User: The target is the hydrogenase maturation protein HypC from Clostridia.

Target sequence: MCIAVPAQVIKVTENKALVNFGGVNIKVDTSLVDVLNIGDYILLHAGCAIEKLNKKEAQKTLELFEHILKDE

Starting nanobody sequence: QVQLQESGGGLVQAGGSLRLSCAASGTISKIGFMGWYRQAPGKERELVAGIVLGVMPIYADSVKGRFTISRDNAKNTVYLQMNSLKPEDTAVYYCAVKRSILNLLPGYLDYWGQGTQVTVSS

In silico complex, binder last:
């Protein structure tokens, strides 16, 4: 139902950030999270950063999605 | 193998609308990403919009708020509603599919459609 994917912050402005997901850059709303810095990881859902992640959490989350895509 | 068929391109005046369709057929496994890329003359192919994991839309900043992507999951078809079209939207629009979400740059997509021309006149 609700899907959120990890992405990495590459630029921060007042209430937006540019994040990299899958090599492509997406502008997202950051009003739901605390201060973001370049290099931080976030969970992306519906155009918003909804949570901050560390690198290990982001990698595990991507691995989970890739596992699900293979498992059929 | 997966075949992708685009439709809905054409000529339209600035401020107008078009709706693109892409239907996927063939041997279809789980799709990690399905979406639209475009290539204008003299430019590299770039992401426009797509559906991640069948449910989550993503948009290039240049089209956000003007374009809407949707998917008919039962038919493996995505639609791109393009409103408030500008001359800079002129390009060949390509549908693409990938079984993974790890790299969405054009060189890493699994299957491509033949493309449909969109021309926006001023």

Every structure and outcome here is predicted, and none comes from measurement.

What does K30G/I58L do to the nanobody?

Reply: It gives a predicted gain and becomes the template for further substitutions. Binder Lys30, in CDR1, hydrogen-bonds to the backbone of target Ile68 and Asp71 and lies against Leu69 and Glu72; glycine only grazes the latter pair. In CDR2, Leu58 keeps isoleucine's contact with target Ile26 and adds Phe21, while binder Leu104 loses target Val24. Better hydrophobic packing around Phe21 may help, but either substitution could be responsible.

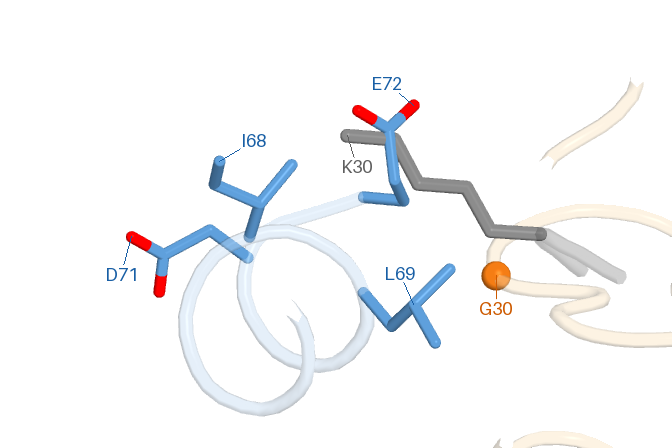
K30G beside target Ile68, Leu69, Asp71 and Glu72, with the old side chain gray, the new residue orange and the target blue. These views use one predicted model apiece and draw its polar contacts as dashes; some don't hold up in repeat predictions, and the text doesn't count them.

User: What about I31V/V55S?

Reply: The modelled interaction gets stronger, making this the template. Binder Val31 brushes target Leu69, as isoleucine does, and also Glu72. In CDR2, Val55 rests on target Ile3, whereas serine only skims Met1 and Ile3. These light contacts leave the gain unexplained.

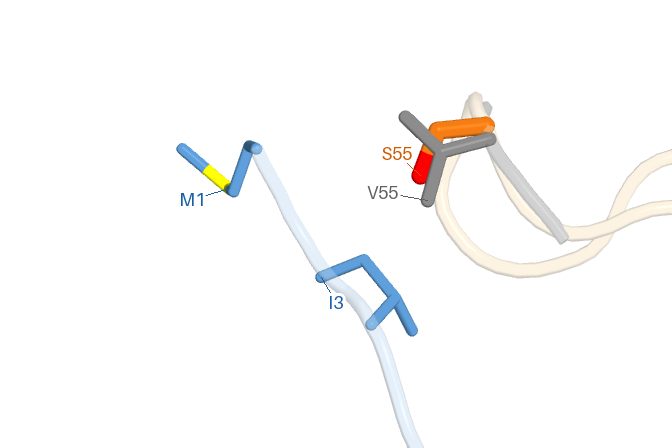
V55S beside target Met1 and Ile3.

User: How does L105G/G107E fare?

Reply: It underperforms in silico, so the template stays. In CDR3, Leu105 covers target Gly23, while glycine only grazes Gly22 and Val24. Binder position 107 makes no lasting contact either way. Binder Asn103 gains a backbone hydrogen bond with target Gly22, apparently too little to compensate.

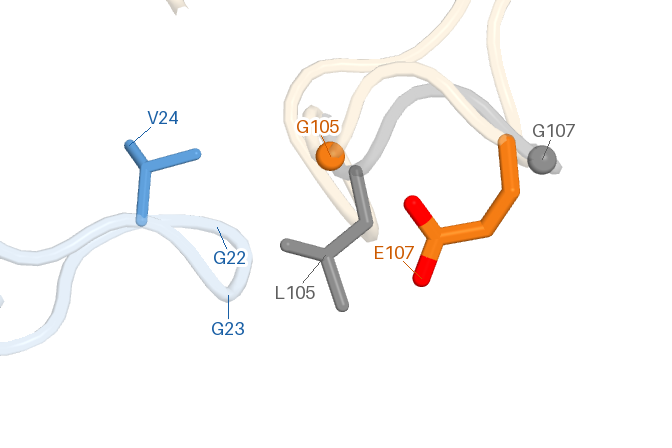
L105G/G107E with target Gly22, Gly23 and Val24.

User: And G30V/S55A?

Reply: This is a large predicted loss. Binder Val30 meets target Leu69 and Ala55 meets target Ile3, but the backbone hydrogen bond that the template's Gly30 now makes with target Glu72 disappears, as does binder Ser29's packing there. The added nonpolar contacts may be worth less than that hold on the target's tail.

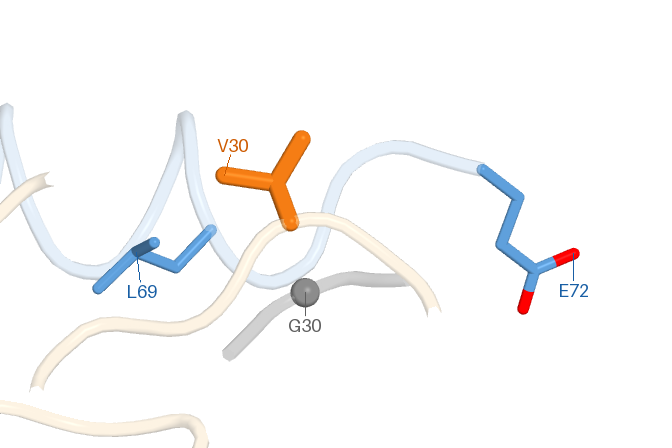
G30V beside target Leu69 and Glu72.

User: What happens with G32E/S55R?

Reply: The modelled interaction gets much weaker. In the template, Gly32 sits lightly by target Leu69, and Ser55 by target Met1 and Ile3. Long charged side chains may suit these nonpolar neighbours poorly, though the mutant cannot be placed reliably enough to tell.

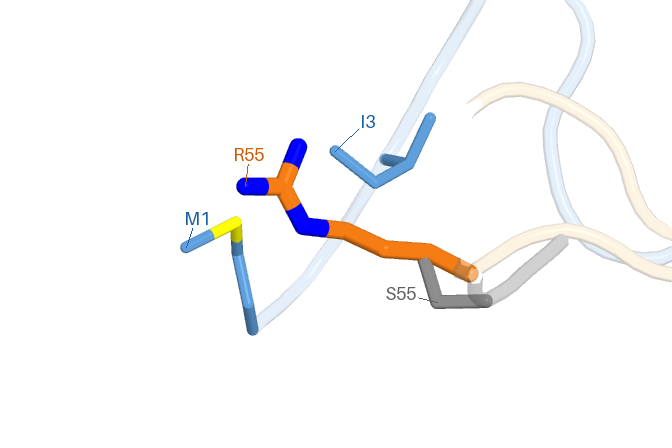
S55R laid onto the template's pose, near target Met1 and Ile3.

User: What does I101P/N103T do?

Reply: It underperforms badly in silico, with no dependable binding geometry. Binder Ile101 nestles against target Phe21 and Phe65, and its backbone hydrogen-bonds to Glu66; binder Asn103 merely brushes target Gly22. Proline lacks an amide hydrogen and restricts the backbone, so it could disrupt both bond and packing.

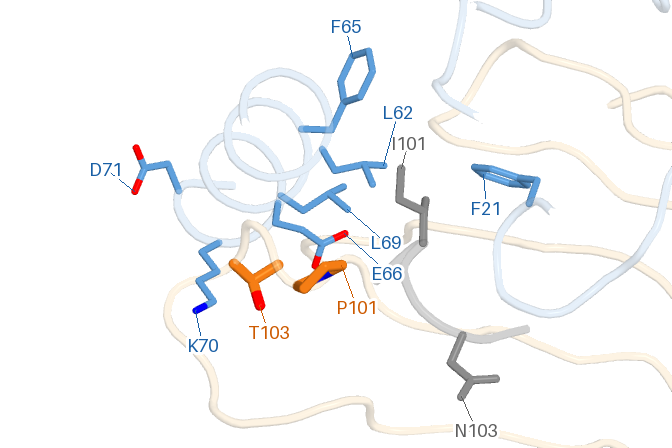
I101P/N103T laid onto the template's pose, with target residues including Phe21, Phe65 and Glu66.

User: How about V31F/L104H?

Reply: A large loss is predicted, and the complex is uncertain. Binder Leu104 lies on target Phe21 and shares a backbone hydrogen bond with Gly22, while binder Val31 skims target Leu69 and Glu72. Histidine may be too polar for its site, or phenylalanine too bulky for CDR1.

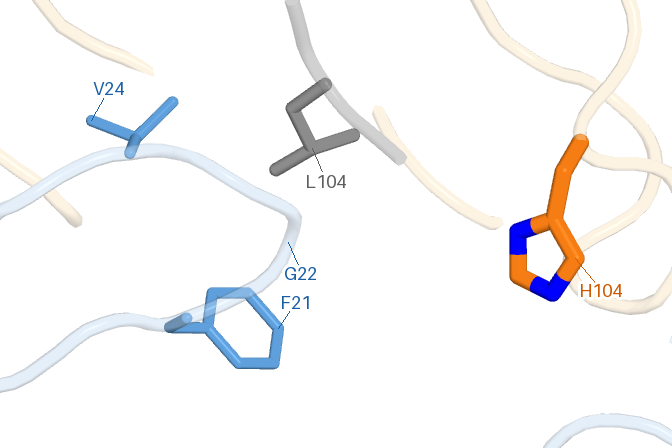
L104H laid onto the template's pose, near target Phe21, Gly22 and Val24.

User: What comes of G30Y/L105G?

Reply: The mutant falls far below the template in silico and has no reliable placement. It removes the binder leucine covering target Gly23 and puts a ring where binder Gly30 bonds to target Glu72. Both could contribute.

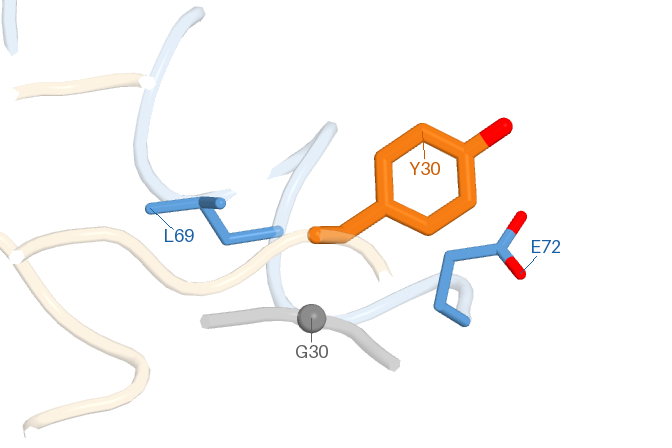
G30Y beside target Leu69 and Glu72.

User: And R99G/I101N?

Reply: The predicted loss is large, leaving the new contacts unclear. Binder Arg99 hardly reaches target Leu69, though glycine could loosen CDR3. Polar asparagine is probably a poor replacement for binder Ile101 against the rings of target Phe21 and Phe65.

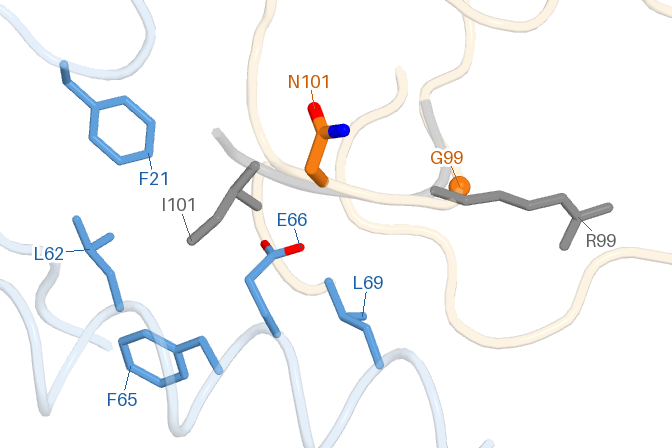
R99G/I101N laid onto the template's pose, with target residues including Phe21, Phe65 and Leu69.

User: What does Y108R/L109A do?

Reply: It outperforms the template in silico and takes its place. Neither CDR3 position makes lasting contact with the target before or after, although binder Leu104 gains packing against target Gly22. The effect may be indirect, perhaps through loop shape.

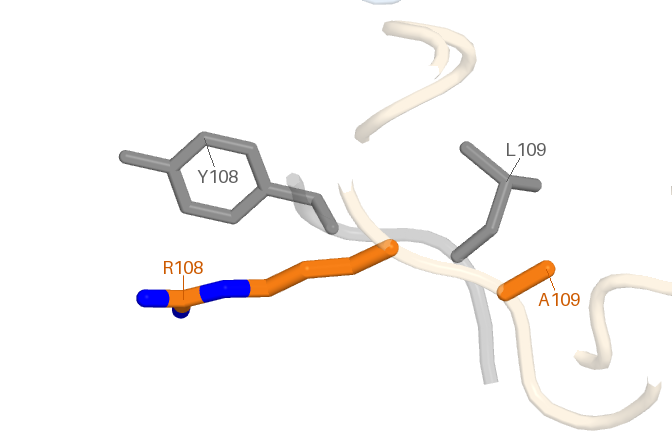
Y108R/L109A, with no target residue close enough to draw.

User: How does I101V/L105N compare?

Reply: The modelled interaction gets weaker, so neither substitution is kept. Binder Val101 retains target Phe21 and the backbone bond to Glu66 but, one carbon smaller, loses Phe65. Binder Asn105 replaces leucine's packing on target Gly23 with a hydrogen bond to its backbone. Reduced nonpolar contact is a plausible cause.

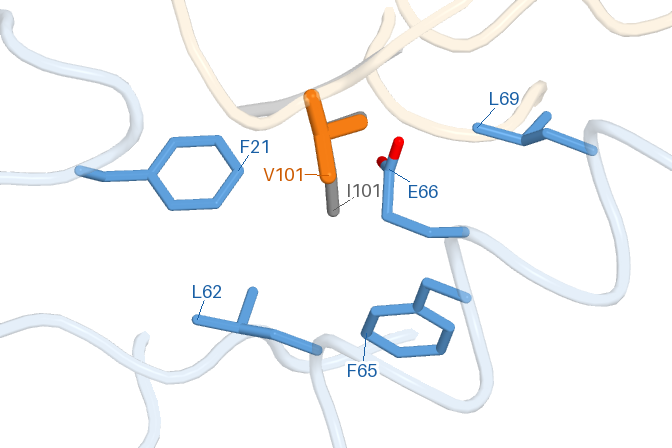
I101V with target residues including Phe21, Phe65 and Glu66.

User: What about G30K/L105G?

Reply: It brings a large predicted loss. Binder Lys30 leans on target Leu69 without glycine's backbone bond to Glu72, and binder Gly105 trades packing on target Gly23 for faint contact with Gly22 and Val24. Both CDR1 and CDR3 appear to lose support.

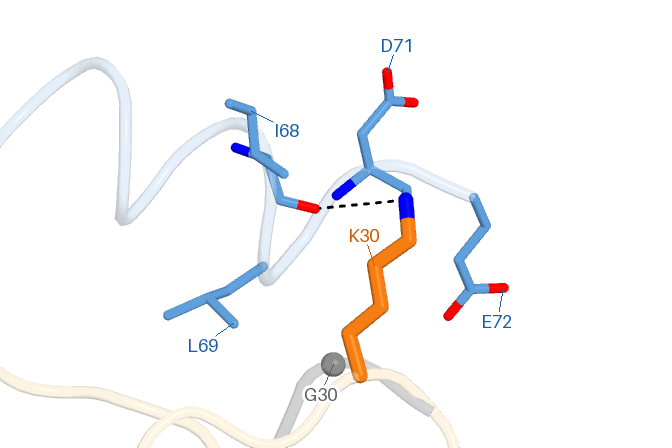
G30K beside target Ile68, Leu69, Asp71 and Glu72.

User: And G30K/R108Y?

Reply: This mutant underperforms in silico. Binder Lys30 again exchanges the bond to target Glu72 for contact with Leu69, while binder position 108 stays off the interface. The result fits a preference for Gly30, although restoring Tyr108 may also matter.

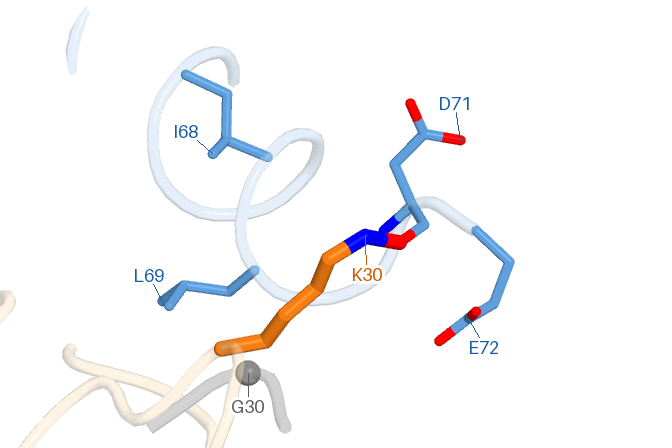
G30K with target Ile68, Leu69, Asp71 and Glu72 nearby.

User: What happens with G30S/S55L?

Reply: The modelled interaction weakens sharply, and no trustworthy arrangement emerges. In the template, Gly30 bonds to target Glu72 and Ser55 just reaches target Ile3. Even serine might disfavor a backbone shape that glycine allows, or leucine might crowd CDR2.

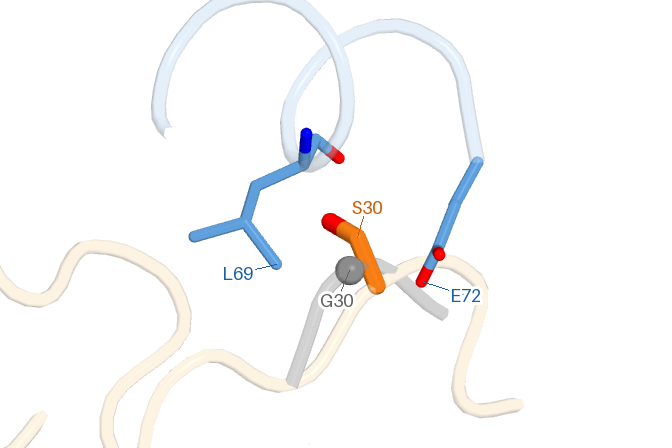
G30S laid onto the template's pose, near target Leu69 and Glu72.

User: How does L53F/L58F fare?

Reply: It shows a large predicted loss, with its position on the target unresolved. Binder Leu53 fits against target Ile3, Phe65 and Leu69, and binder Leu58 against target Phe21 and Ile26. Phenylalanine is also hydrophobic, so size or shape is the likelier problem.

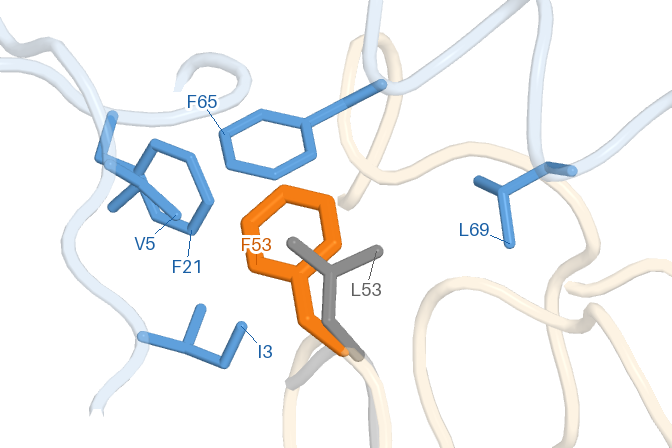
L53F laid onto the template's pose, with target residues including Ile3, Phe65 and Leu69.

User: What comes of G32Q/L104W?

Reply: In silico it underperforms by a wide margin and yields no convincing complex. Binder Leu104 fits against target Phe21 and Gly22, where tryptophan could pry apart the backbone hydrogen bond. Glutamine also adds bulk where binder Gly32 grazes target Leu69.

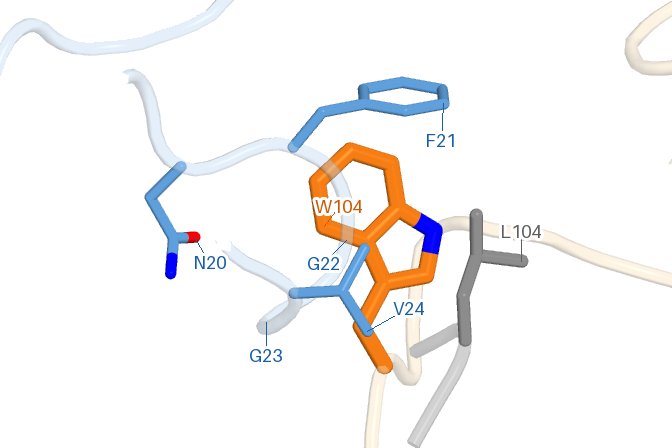
L104W laid onto the template's pose, beside target Asn20 through Val24.

User: What about M56L/S100N?

Reply: The modelled interaction becomes far weaker, with no clear geometry. Binder Met56 spans target Ile3, Val5 and Leu44, and binder Ser100 hydrogen-bonds to target Glu66. Branched leucine may fit less well than flexible methionine, or asparagine may misplace the bond.

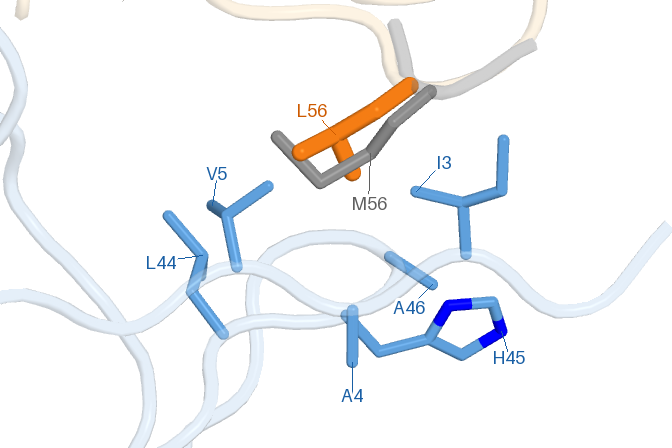
M56L with target residues including Ile3, Val5 and Leu44.

User: And S29R/S100K?

Reply: A large predicted loss follows, and the mutant's contacts are uncertain. Binder Ser29 rests on target Glu72 and bonds to its backbone, while binder Ser100 bonds to target Glu66. Positive charges might seem suited to glutamates, but these long side chains may not reproduce serine's short-range bonds.

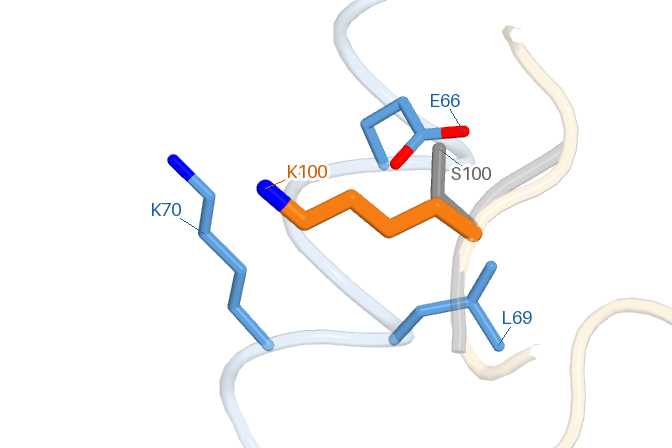
S100K beside target Glu66, Leu69 and Lys70.

User: Which design comes out best, and what does this target want from a binder?

Reply: The best carries K30G/I31V/V55S/I58L/Y108R/L109A, a large predicted gain over the start, with a confidently modelled interface.

Final sequence: QVQLQESGGGLVQAGGSLRLSCAASGTISGVGFMGWYRQAPGKERELVAGIVLGSMPLYADSVKGRFTISRDNAKNTVYLQMNSLKPEDTAVYYCAVKRSILNLLPGRADYWGQGTQVTVSS

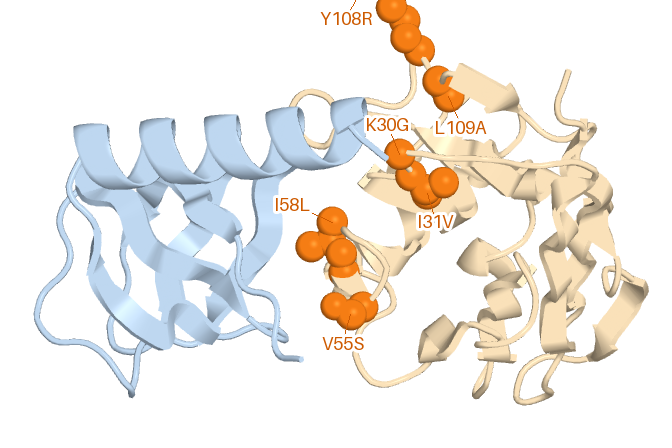
The final complex, with the target pale blue, the binder pale orange and side chains that differ from the start as orange spheres.

The predictions favor aliphatic side chains on the target's hydrophobic surface. Binder Val52, Leu58, Ile101 and Leu104 gather around target Phe21, with Ile101 also reaching Phe65. Binder Leu53 covers target Ile3, Phe65 and Leu69, and binder Met56 covers target Ile3, Val5 and Leu44. Binder Leu47, Leu102 and Leu105 extend the packing to target Val24, Leu62 and Gly23, respectively.

Around this, the models favor hydrogen bonds from small residues and backbone: binder Ser29 and Gly30 to target Glu72, Ser100 and Ile101 to target Glu66, and Leu104 to target Gly22. Framework Asp61 and Lys64 bond to the backbone of target Lys27.

The predictions argue against replacing binder Gly30 or Gly32, lengthening Ser29 or Ser100, putting rings at 53, 58 or 104, and making Ile101 or Leu105 smaller or polar. Because the substitutions all come in pairs, each single-position preference remains an inference.